The starting design was a 124-residue nanobody modelled against a bacterial protein containing a peptidase S24/S26A/S26B/S26C domain, with all three complementarity-determining regions (CDRs) touching the target. Structures and binding outcomes alike were computed, and none was measured.

Target sequence: MGWATGHIAKLKGGETVIFRPRGGSMTGKIESGQLCTVEPIADLSALNVGDIVLCKVNGNEYLHLVKAIQGQRFQIGNNRGFINGWIGPSAIYGICTRVEA

Starting nanobody sequence: QVQLVESGGGLVQAGDSLRLACAASGIIDRIIHTGWFRQAPGKEREYIARINSNGRYTYYADSVKGRYTISRDNAKNTAYLQMNSLKPEDTANYYCAALVLEEDSSGVDLTYYWGQGTQVTVSS

Computed backbone of the complex, before any changes:
């Protein structure tokens, strides 16, 4: 029922997705309406702080930044200073690899 | 309009190694990832390995994990599949495939482009 539910289902099946997210929470990295390419990620050890992931935090779907990594725990936040929380690897579905007009 | 040309296939003995190459040409700036499928006679095509365009994210099918390594040389627009410890079960036609982001009058979409295939035969 969330905005990314269909994308998450495709990513879980190994399928790359494209979409144009709306909103200002990622301004400076993703402007509202820019085309984002999100690829499935099989090895979460490849993630770095600063990567943009499609994930769930407390049941809500976000395309947001990895702010910190501690073992198998990932802190998620937007580009406006808000921290969504910490999540485990099962709540990360894909990584944004391209942003373009 | 992407063209993919595979090379490096051949006949080898079990336990040998081979390196396949997939050279991309044409409008290549929107390739999302490149990888290989394989198809043995009478079997469905199997997606075996993939690497995204920046080289950071890979996928391997369980059937080849630990034995195959995918890599890329962005200066040459070429992806490589290093195949080690080859088994007769690896005998197949190997197809390079690239997922490409395309834009036309009907919108933006993701399209697979395919090479012609290169045969790998592993004798016991």
């Amino acid at each position: 029922m969330g905005w990314a539910t269909g994308h998450i289902a495709k990513l879980k099946g190994g399928e790359t997705v494209i979409f144009r997210p709306r909103g200002g929470s990622m301004t400076g990295k993703i402007e509202s309406g820019q085309l984002c390419t999100v690829e499935p990620i099989a090895d979460l050890s490849a993630l770095n702080v600063g990567d943009i992931v499609l994930c769930k935090v407390n049941g809500n779907e976000y395309l947001h930044l990895v702010k910190a990594i501690q073992g198998q725990r990932f802190q998620i936040g937007n580009n406006r200073g808000f921290i969504n929380g910490w999540i485990g690897p099962s709540a990360i579905y894909g990584i944004c690899t391209r942003v373009e007009a | 309009q992407v063209q993919l040309v595979e090379s490096g296939g051949g006949l080898v003995q079990a336990g040998d190694s081979l390196r396949l190459a997939c050279a991309a040409s044409g409008i290549i700036d929107r390739i999302i990832h490149t990888g290989w499928f394989r198809q043995a006679p009478g079997k469905e095509r199997e997606y075996i390995a993939r690497i995204n365009s920046n080289g950071r994210y890979t996928y391997y099918a369980d059937s080849v994990k630990g034995r195959y390594t995918i890599s890329r040389d962005n200066a040459k627009n070429t992806a490589y599949l290093q195949m080690n410890s080859l088994k007769p079960e690896d005998t197949a036609n190997y197809y390079c495939a690239a997922l490409v982001l395309e834009e036309d009058s009907s919108g933006v979409d993701l399209t697979y482009y395919w090479g012609q295939g290169t045969q790998v035969t592993v004798s016991s």

Residues are numbered sequentially along each chain, not by an antibody scheme. In CDR1, the backbone of Asp29 hydrogen-bonded to target Arg98, Arg30 formed a salt bridge with target Glu100 despite lying near the like-charged Arg98, and Ile32 rested against target Thr37 and Glu39. CDR2 placed Arg56 beside target Asp51 and Tyr57 against a largely nonpolar patch. In CDR3, Leu99, Leu101, Val108 and Leu110 together covered target Thr16, Ile18 and Leu35. Each mutant was compared with its parent, the best design at that point.

With lysine in place of Tyr57 in CDR2, predicted binding deteriorated sharply. The tyrosine had lain against target Ile41, Ala46, Ile95 and Thr97, whereas the mutant could not be placed reliably on the target. A flexible, charged side chain was presumably a poor substitute for a flat ring on this mostly hydrophobic surface.

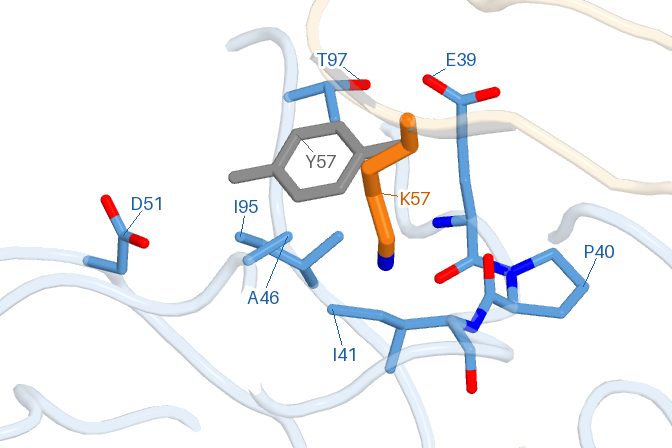
Lysine in place of Tyr57, overlaid on the parent's pose near target Ile41, Ala46, Ile95 and Thr97, with the old side chain gray, the new one orange and target residues blue. Throughout, dashed lines are the polar contacts of just the one model drawn; the text follows the consensus of the predictions, so the two can differ.

Calculations indicated that tyrosine in place of Asn52, also in CDR2, strongly disfavored complex formation. The asparagine had only grazed target Glu39 and Thr97, yet no convincing complex emerged with tyrosine. There may have been too little room for a large ring.

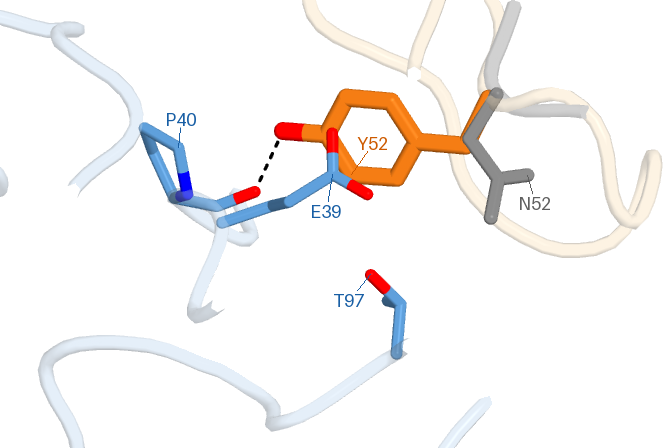
Tyrosine in place of Asn52, with target Glu39, Pro40 and Thr97.

Serine in place of Arg50 in CDR2 greatly reduced predicted affinity and left the binding mode uncertain. The arginine had made only marginal contact with Gly14 and Pro40 in the target's loops, which did not explain so large a loss.

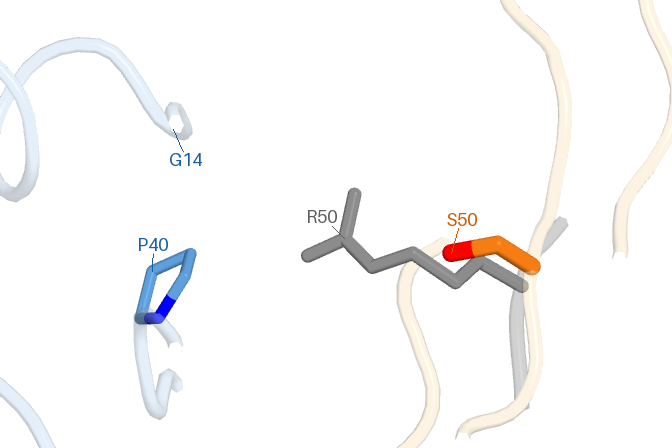
Serine in place of Arg50, with target Gly14 and Pro40.

One mutant combined leucine in place of Ile32 in CDR1 with arginine in place of Leu99, phenylalanine in place of Leu101 and glycine in place of Leu110 in CDR3. Its modelled binding was greatly reduced, with no dependable pose. The original residues had all packed against the target, the leucines across Thr16, Ile18 and Leu35. Adding charge and removing a side chain there could have spoiled the nonpolar contact, but no single mutation could be blamed.

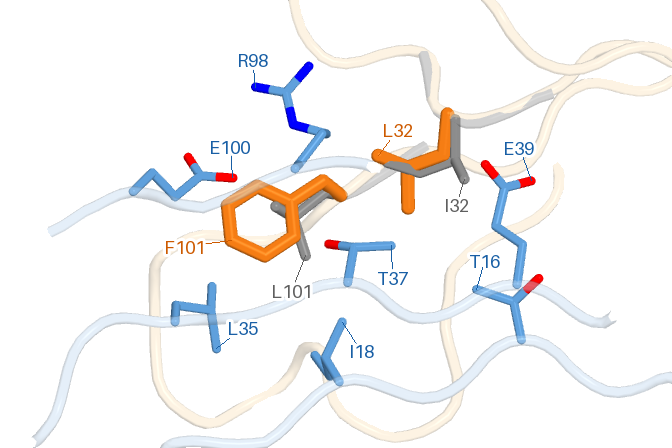
Phenylalanine in place of Leu101 and leucine in place of Ile32, overlaid on the parent's pose near target Ile18, Leu35, Thr37 and Glu39.

In the model, tyrosine in place of Asp109 in CDR3 left the strength of the interface about the same. Both residues merely brushed target Ile18, so the ring found little new surface to cover. The parent was retained.

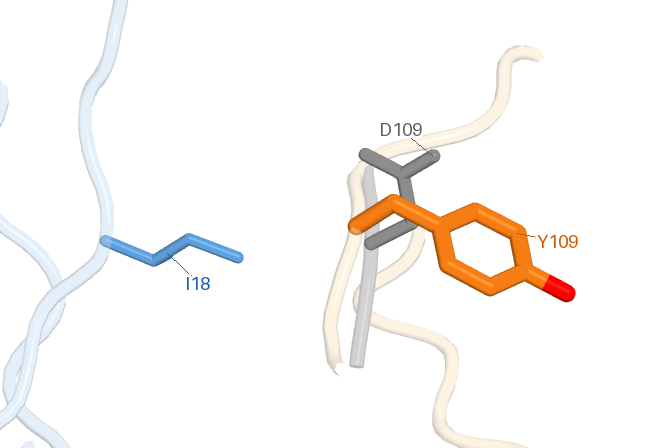
Tyrosine in place of Asp109, with target Ile18.

With tyrosine in place of Arg56 in CDR2, the binder's predicted hold loosened. Arginine had formed a salt bridge with target Asp51 and a hydrogen bond to the backbone of target Ala46. Tyrosine kept only a glancing contact with Ala46, suggesting that bulk could not replace a long, positively charged hydrogen-bond donor.

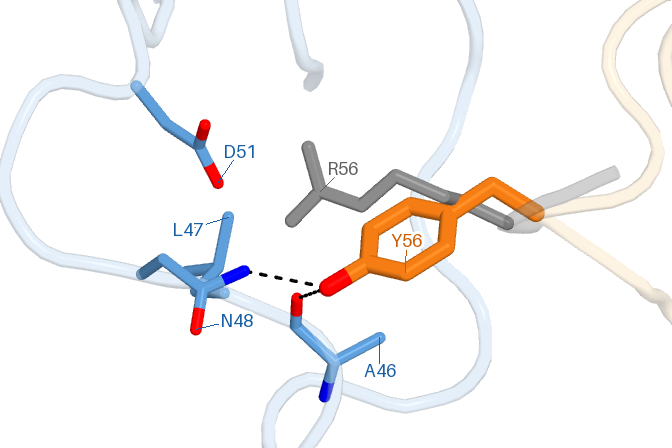
Tyrosine in place of Arg56, with target Ala46, Leu47, Asn48 and Asp51.

For phenylalanine in place of Tyr57, computed binding improved greatly. The ring still lay against target Ile41, Ala46 and Ile95, although the contact with Thr97 dropped out. Since the mutation removed only a hydroxyl, that group had plausibly been costly to bury without a good hydrogen-bond partner. A preference for a nonpolar ring would also account for the lysine result. This mutant became the parent.

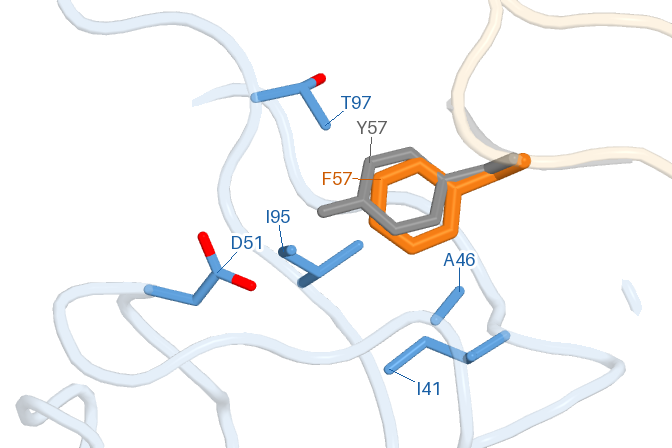
Phenylalanine in place of Tyr57, with target Ile41, Ala46, Ile95 and Thr97.

Calculations indicated that phenylalanine in place of Arg50 disfavored the complex. The ring packed against target Glu39 and Pro40, where arginine had only skimmed the surface. Binder His33 took over a hydrogen bond to Glu39 that Asn52 made in this parent, Ile32 replaced Arg30 in packing against target Arg98, and binder Tyr59 met target Gly14. More local packing thus brought no net benefit. Both replacements of Arg50 removed a positive charge near the acidic Glu39, one possible reason for their losses.

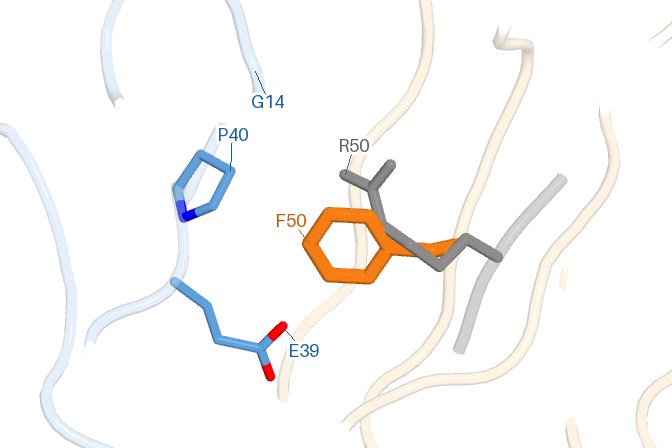
Phenylalanine in place of Arg50, with target Gly14, Glu39 and Pro40.

Asparagine in place of Arg56 markedly lowered predicted affinity, and no trustworthy pose was obtained. Although it can donate hydrogen bonds, asparagine is short and neutral. Like tyrosine, it presumably could not bridge target Asp51 and the Ala46 backbone as arginine had.

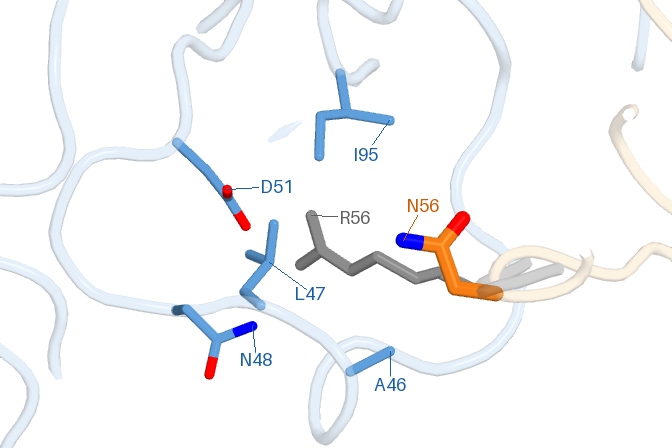
Asparagine in place of Arg56, with target Ala46, Asn48 and Asp51.

Following the introduction of lysine in place of Leu101 in CDR3, modelled binding fell steeply and the binder's position became uncertain. Leucine had covered Ile18 and Leu35 on the target's strands. Lysine would bring a charge to this hydrophobic patch, with possible further repulsion from nearby target Arg98.

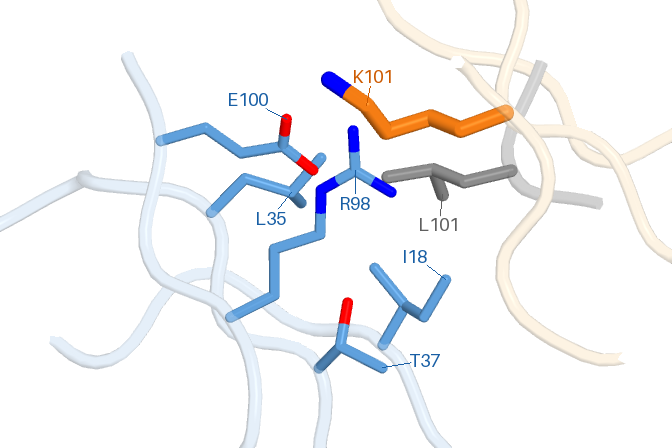
Lysine in place of Leu101, with target Ile18, Leu35, Thr37, Arg98 and Glu100.

The model suggested that threonine in place of Asp29 in CDR1 left binding essentially intact. The hydrogen bond to target Arg98 came from the binder's backbone and survived the exchange, which probably explained the tolerance. Binder Arg30 ceased to pack against Arg98, at no evident cost. The parent stayed the same.

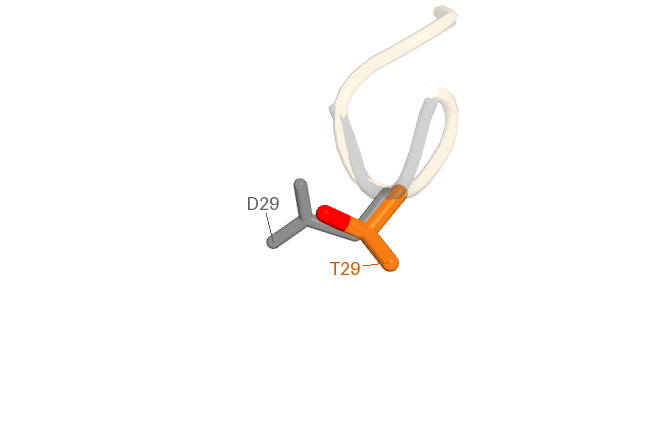
Threonine in place of Asp29, with no target residue close enough to be drawn.

With proline in place of His33, serine in place of Asn52, isoleucine in place of Arg56 and lysine in place of Leu110, spanning all three CDRs, the predicted hold loosened drastically. No reliable complex was found. In the parent, His33 had grazed target Thr16 and Glu39, Asn52 had hydrogen-bonded to Glu39, Arg56 had paired with Asp51, and Leu110 had covered Thr16 and Ile18. Losing Arg56 was a plausible contributor, given its single mutants, but the effects could not be separated.

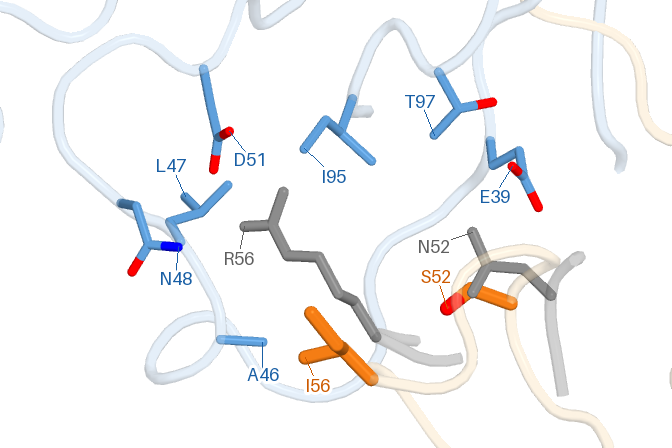
Isoleucine in place of Arg56 and serine in place of Asn52, overlaid on the parent's pose near target Glu39, Ala46, Asp51 and Thr97.

For threonine in place of Asp109, binding was predicted to improve. Threonine touched target Ile18 only lightly, as aspartate had, and binder Arg30 lost its packing against target Arg98. These contacts did not explain the gain. Charge removal alone was also a doubtful explanation, since tyrosine had brought no benefit in the starting design. Thr109 was carried forward alongside Phe57.

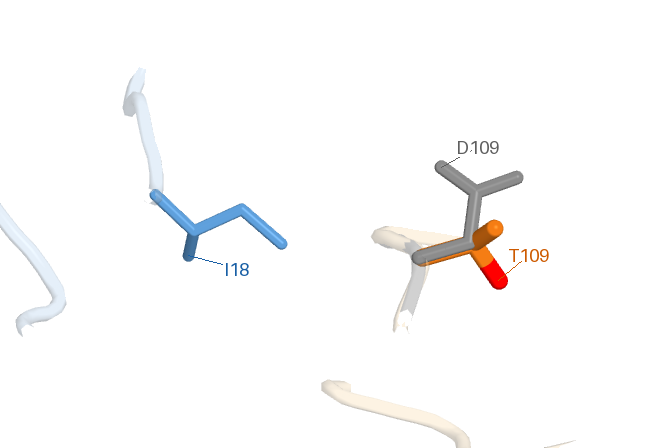
Threonine in place of Asp109, with target Ile18.

Calculations indicated that threonine in place of His33 in CDR1 was roughly neutral toward complex formation. Histidine had skimmed target Thr16 and Glu39, and threonine skimmed Glu39 alone. Neither appeared to contribute much, and the parent was kept.

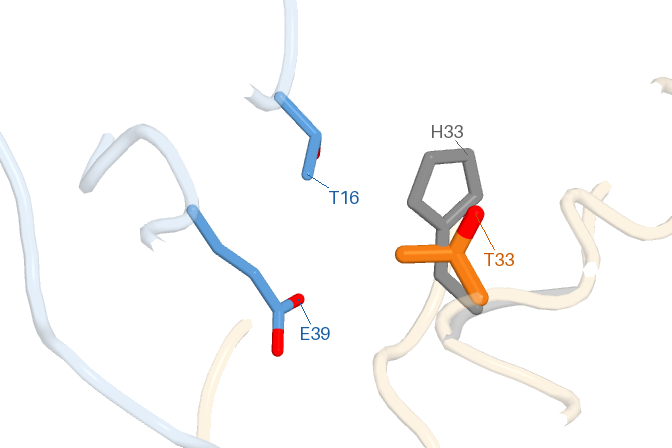
Threonine in place of His33, with target Thr16 and Glu39.

Phenylalanine in place of Ile32 in CDR1 severely reduced predicted affinity. Isoleucine had fitted against target Thr37 and Glu39, whereas the mutant had no well-defined pose. Both side chains are hydrophobic, so the size and shape of the ring were the likelier difficulty.

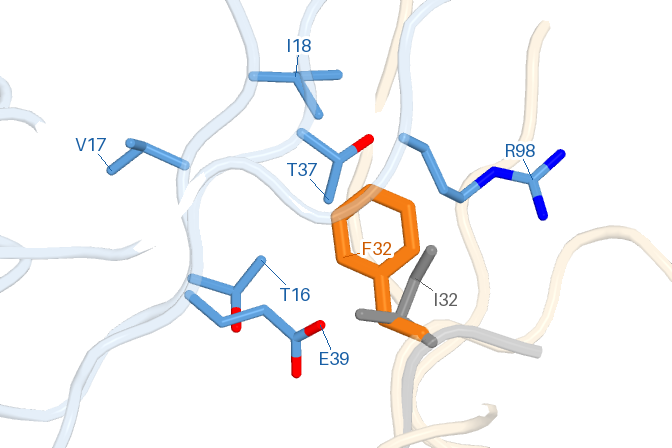
Phenylalanine in place of Ile32, overlaid on the parent's pose near target Thr37, Glu39 and Arg98.

With valine in place of Ile32, computed binding was largely unaltered. The smaller branched side chain preserved the packing against target Thr37 and Glu39, consistent with a site suited to compact residues. Binder Asn52 lost its packing and hydrogen bond with Glu39, while His33 gained a hydrogen bond to it. The parent retained isoleucine.

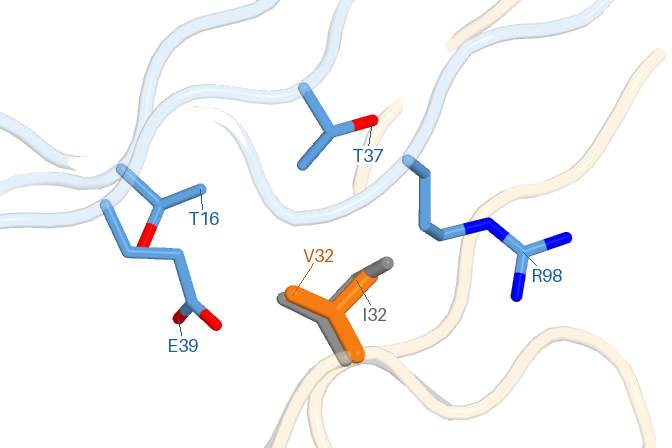
Valine in place of Ile32, with target Thr16, Thr37, Glu39 and Arg98.

Another mutant carried serine in place of His33, isoleucine in place of Arg56, threonine in place of Tyr59 and tryptophan in place of Thr109. In the model its interface was far weaker, and its placement was unreliable. His33, Tyr59 and Thr109 had been peripheral, with Tyr59 of CDR2 just reaching target Ala42. The loss of Arg56's salt bridge was again a reasonable suspect, though not an isolated cause.

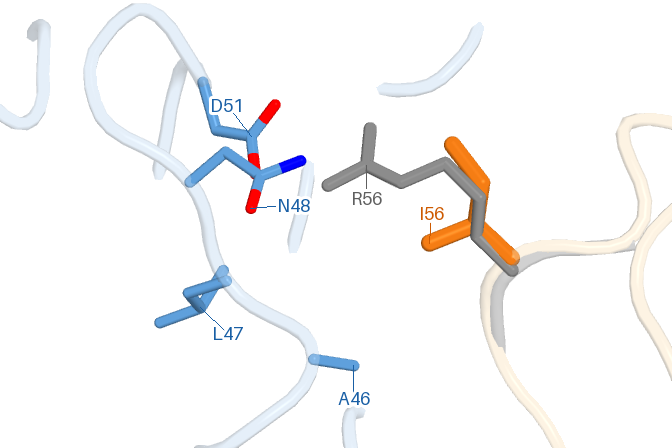
Isoleucine in place of Arg56, overlaid on the parent's pose near target Ala46, Leu47, Asn48 and Asp51.

With asparagine in place of His33, serine in place of Asn52, aspartate in place of Glu103 and proline in place of Val108, the predicted hold tightened. Asn33 hydrogen-bonded to target Glu39, while Ser52 gave up the bond Asn52 had made and kept only slight contact. In CDR3, Pro108 covered target Ile18 and Leu35 as valine had, and position 103 made no persistent contact before or after. Proline may have stiffened the loop, but the gain could be assigned only to the whole set, which was kept.

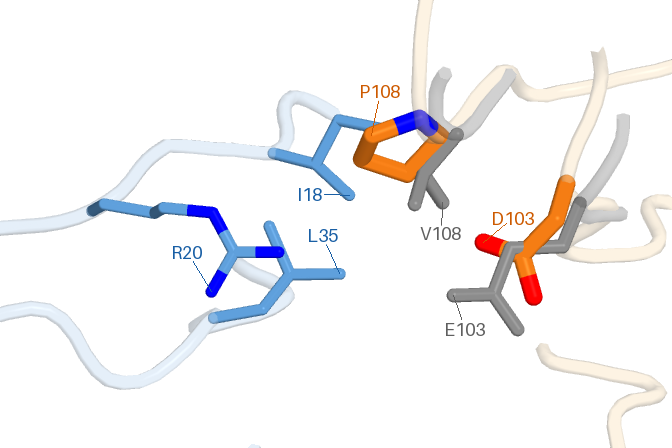
Proline in place of Val108 and aspartate in place of Glu103, with target Ile18, Arg20 and Leu35.

That mutant was the best design overall, differing from the start by Asn33, Ser52, Phe57, Asp103, Pro108 and Thr109. Its predicted binding was far better than the starting design's, and its interface was modelled with confidence. Phe57 now also met target Thr97, and Leu110 reached target Val17.

Final nanobody sequence: QVQLVESGGGLVQAGDSLRLACAASGIIDRIINTGWFRQAPGKEREYIARISSNGRFTYYADSVKGRYTISRDNAKNTAYLQMNSLKPEDTANYYCAALVLEDDSSGPTLTYYWGQGTQVTVSS

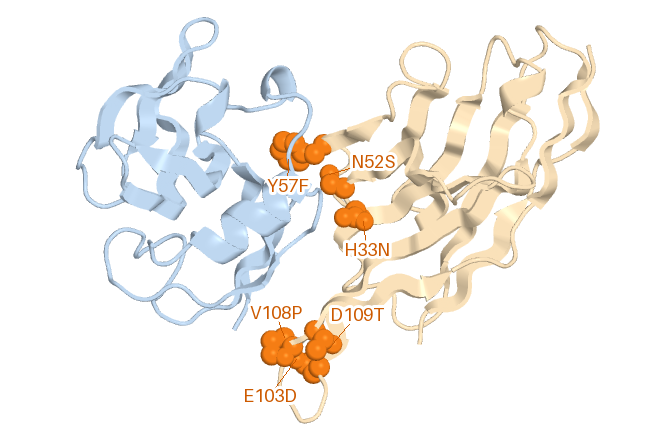
The whole final complex, with the target pale blue, the binder pale orange and side chains that differ from the start as orange spheres.

Taken together, the predictions favored a binder that covered two hydrophobic patches and satisfied the acidic residues nearby. Target Ile41, Ala46 and Ile95 were best met by a nonpolar ring at binder position 57, the largest gain traced to one mutation. Target Thr16, Ile18 and Leu35 were covered by leucines at binder positions 99, 101 and 110 and valine or proline at 108, although only 101 was tested alone. Binder position 32 suited a compact branched residue. Arginine was preferred at 56, pairing with target Asp51, and at 50 despite its sparse contacts. Target Glu39 accepted a hydrogen bond from either binder position 33 or 52, and the salt bridge from binder Arg30 to target Glu100 remained in the best design. Positions 29 and 33 tolerated change, and threonine was favored at 109 for reasons the contacts did not reveal. The predictions argued against lysine on either hydrophobic patch, large rings at 32 or 52, and giving up Arg50 or Arg56.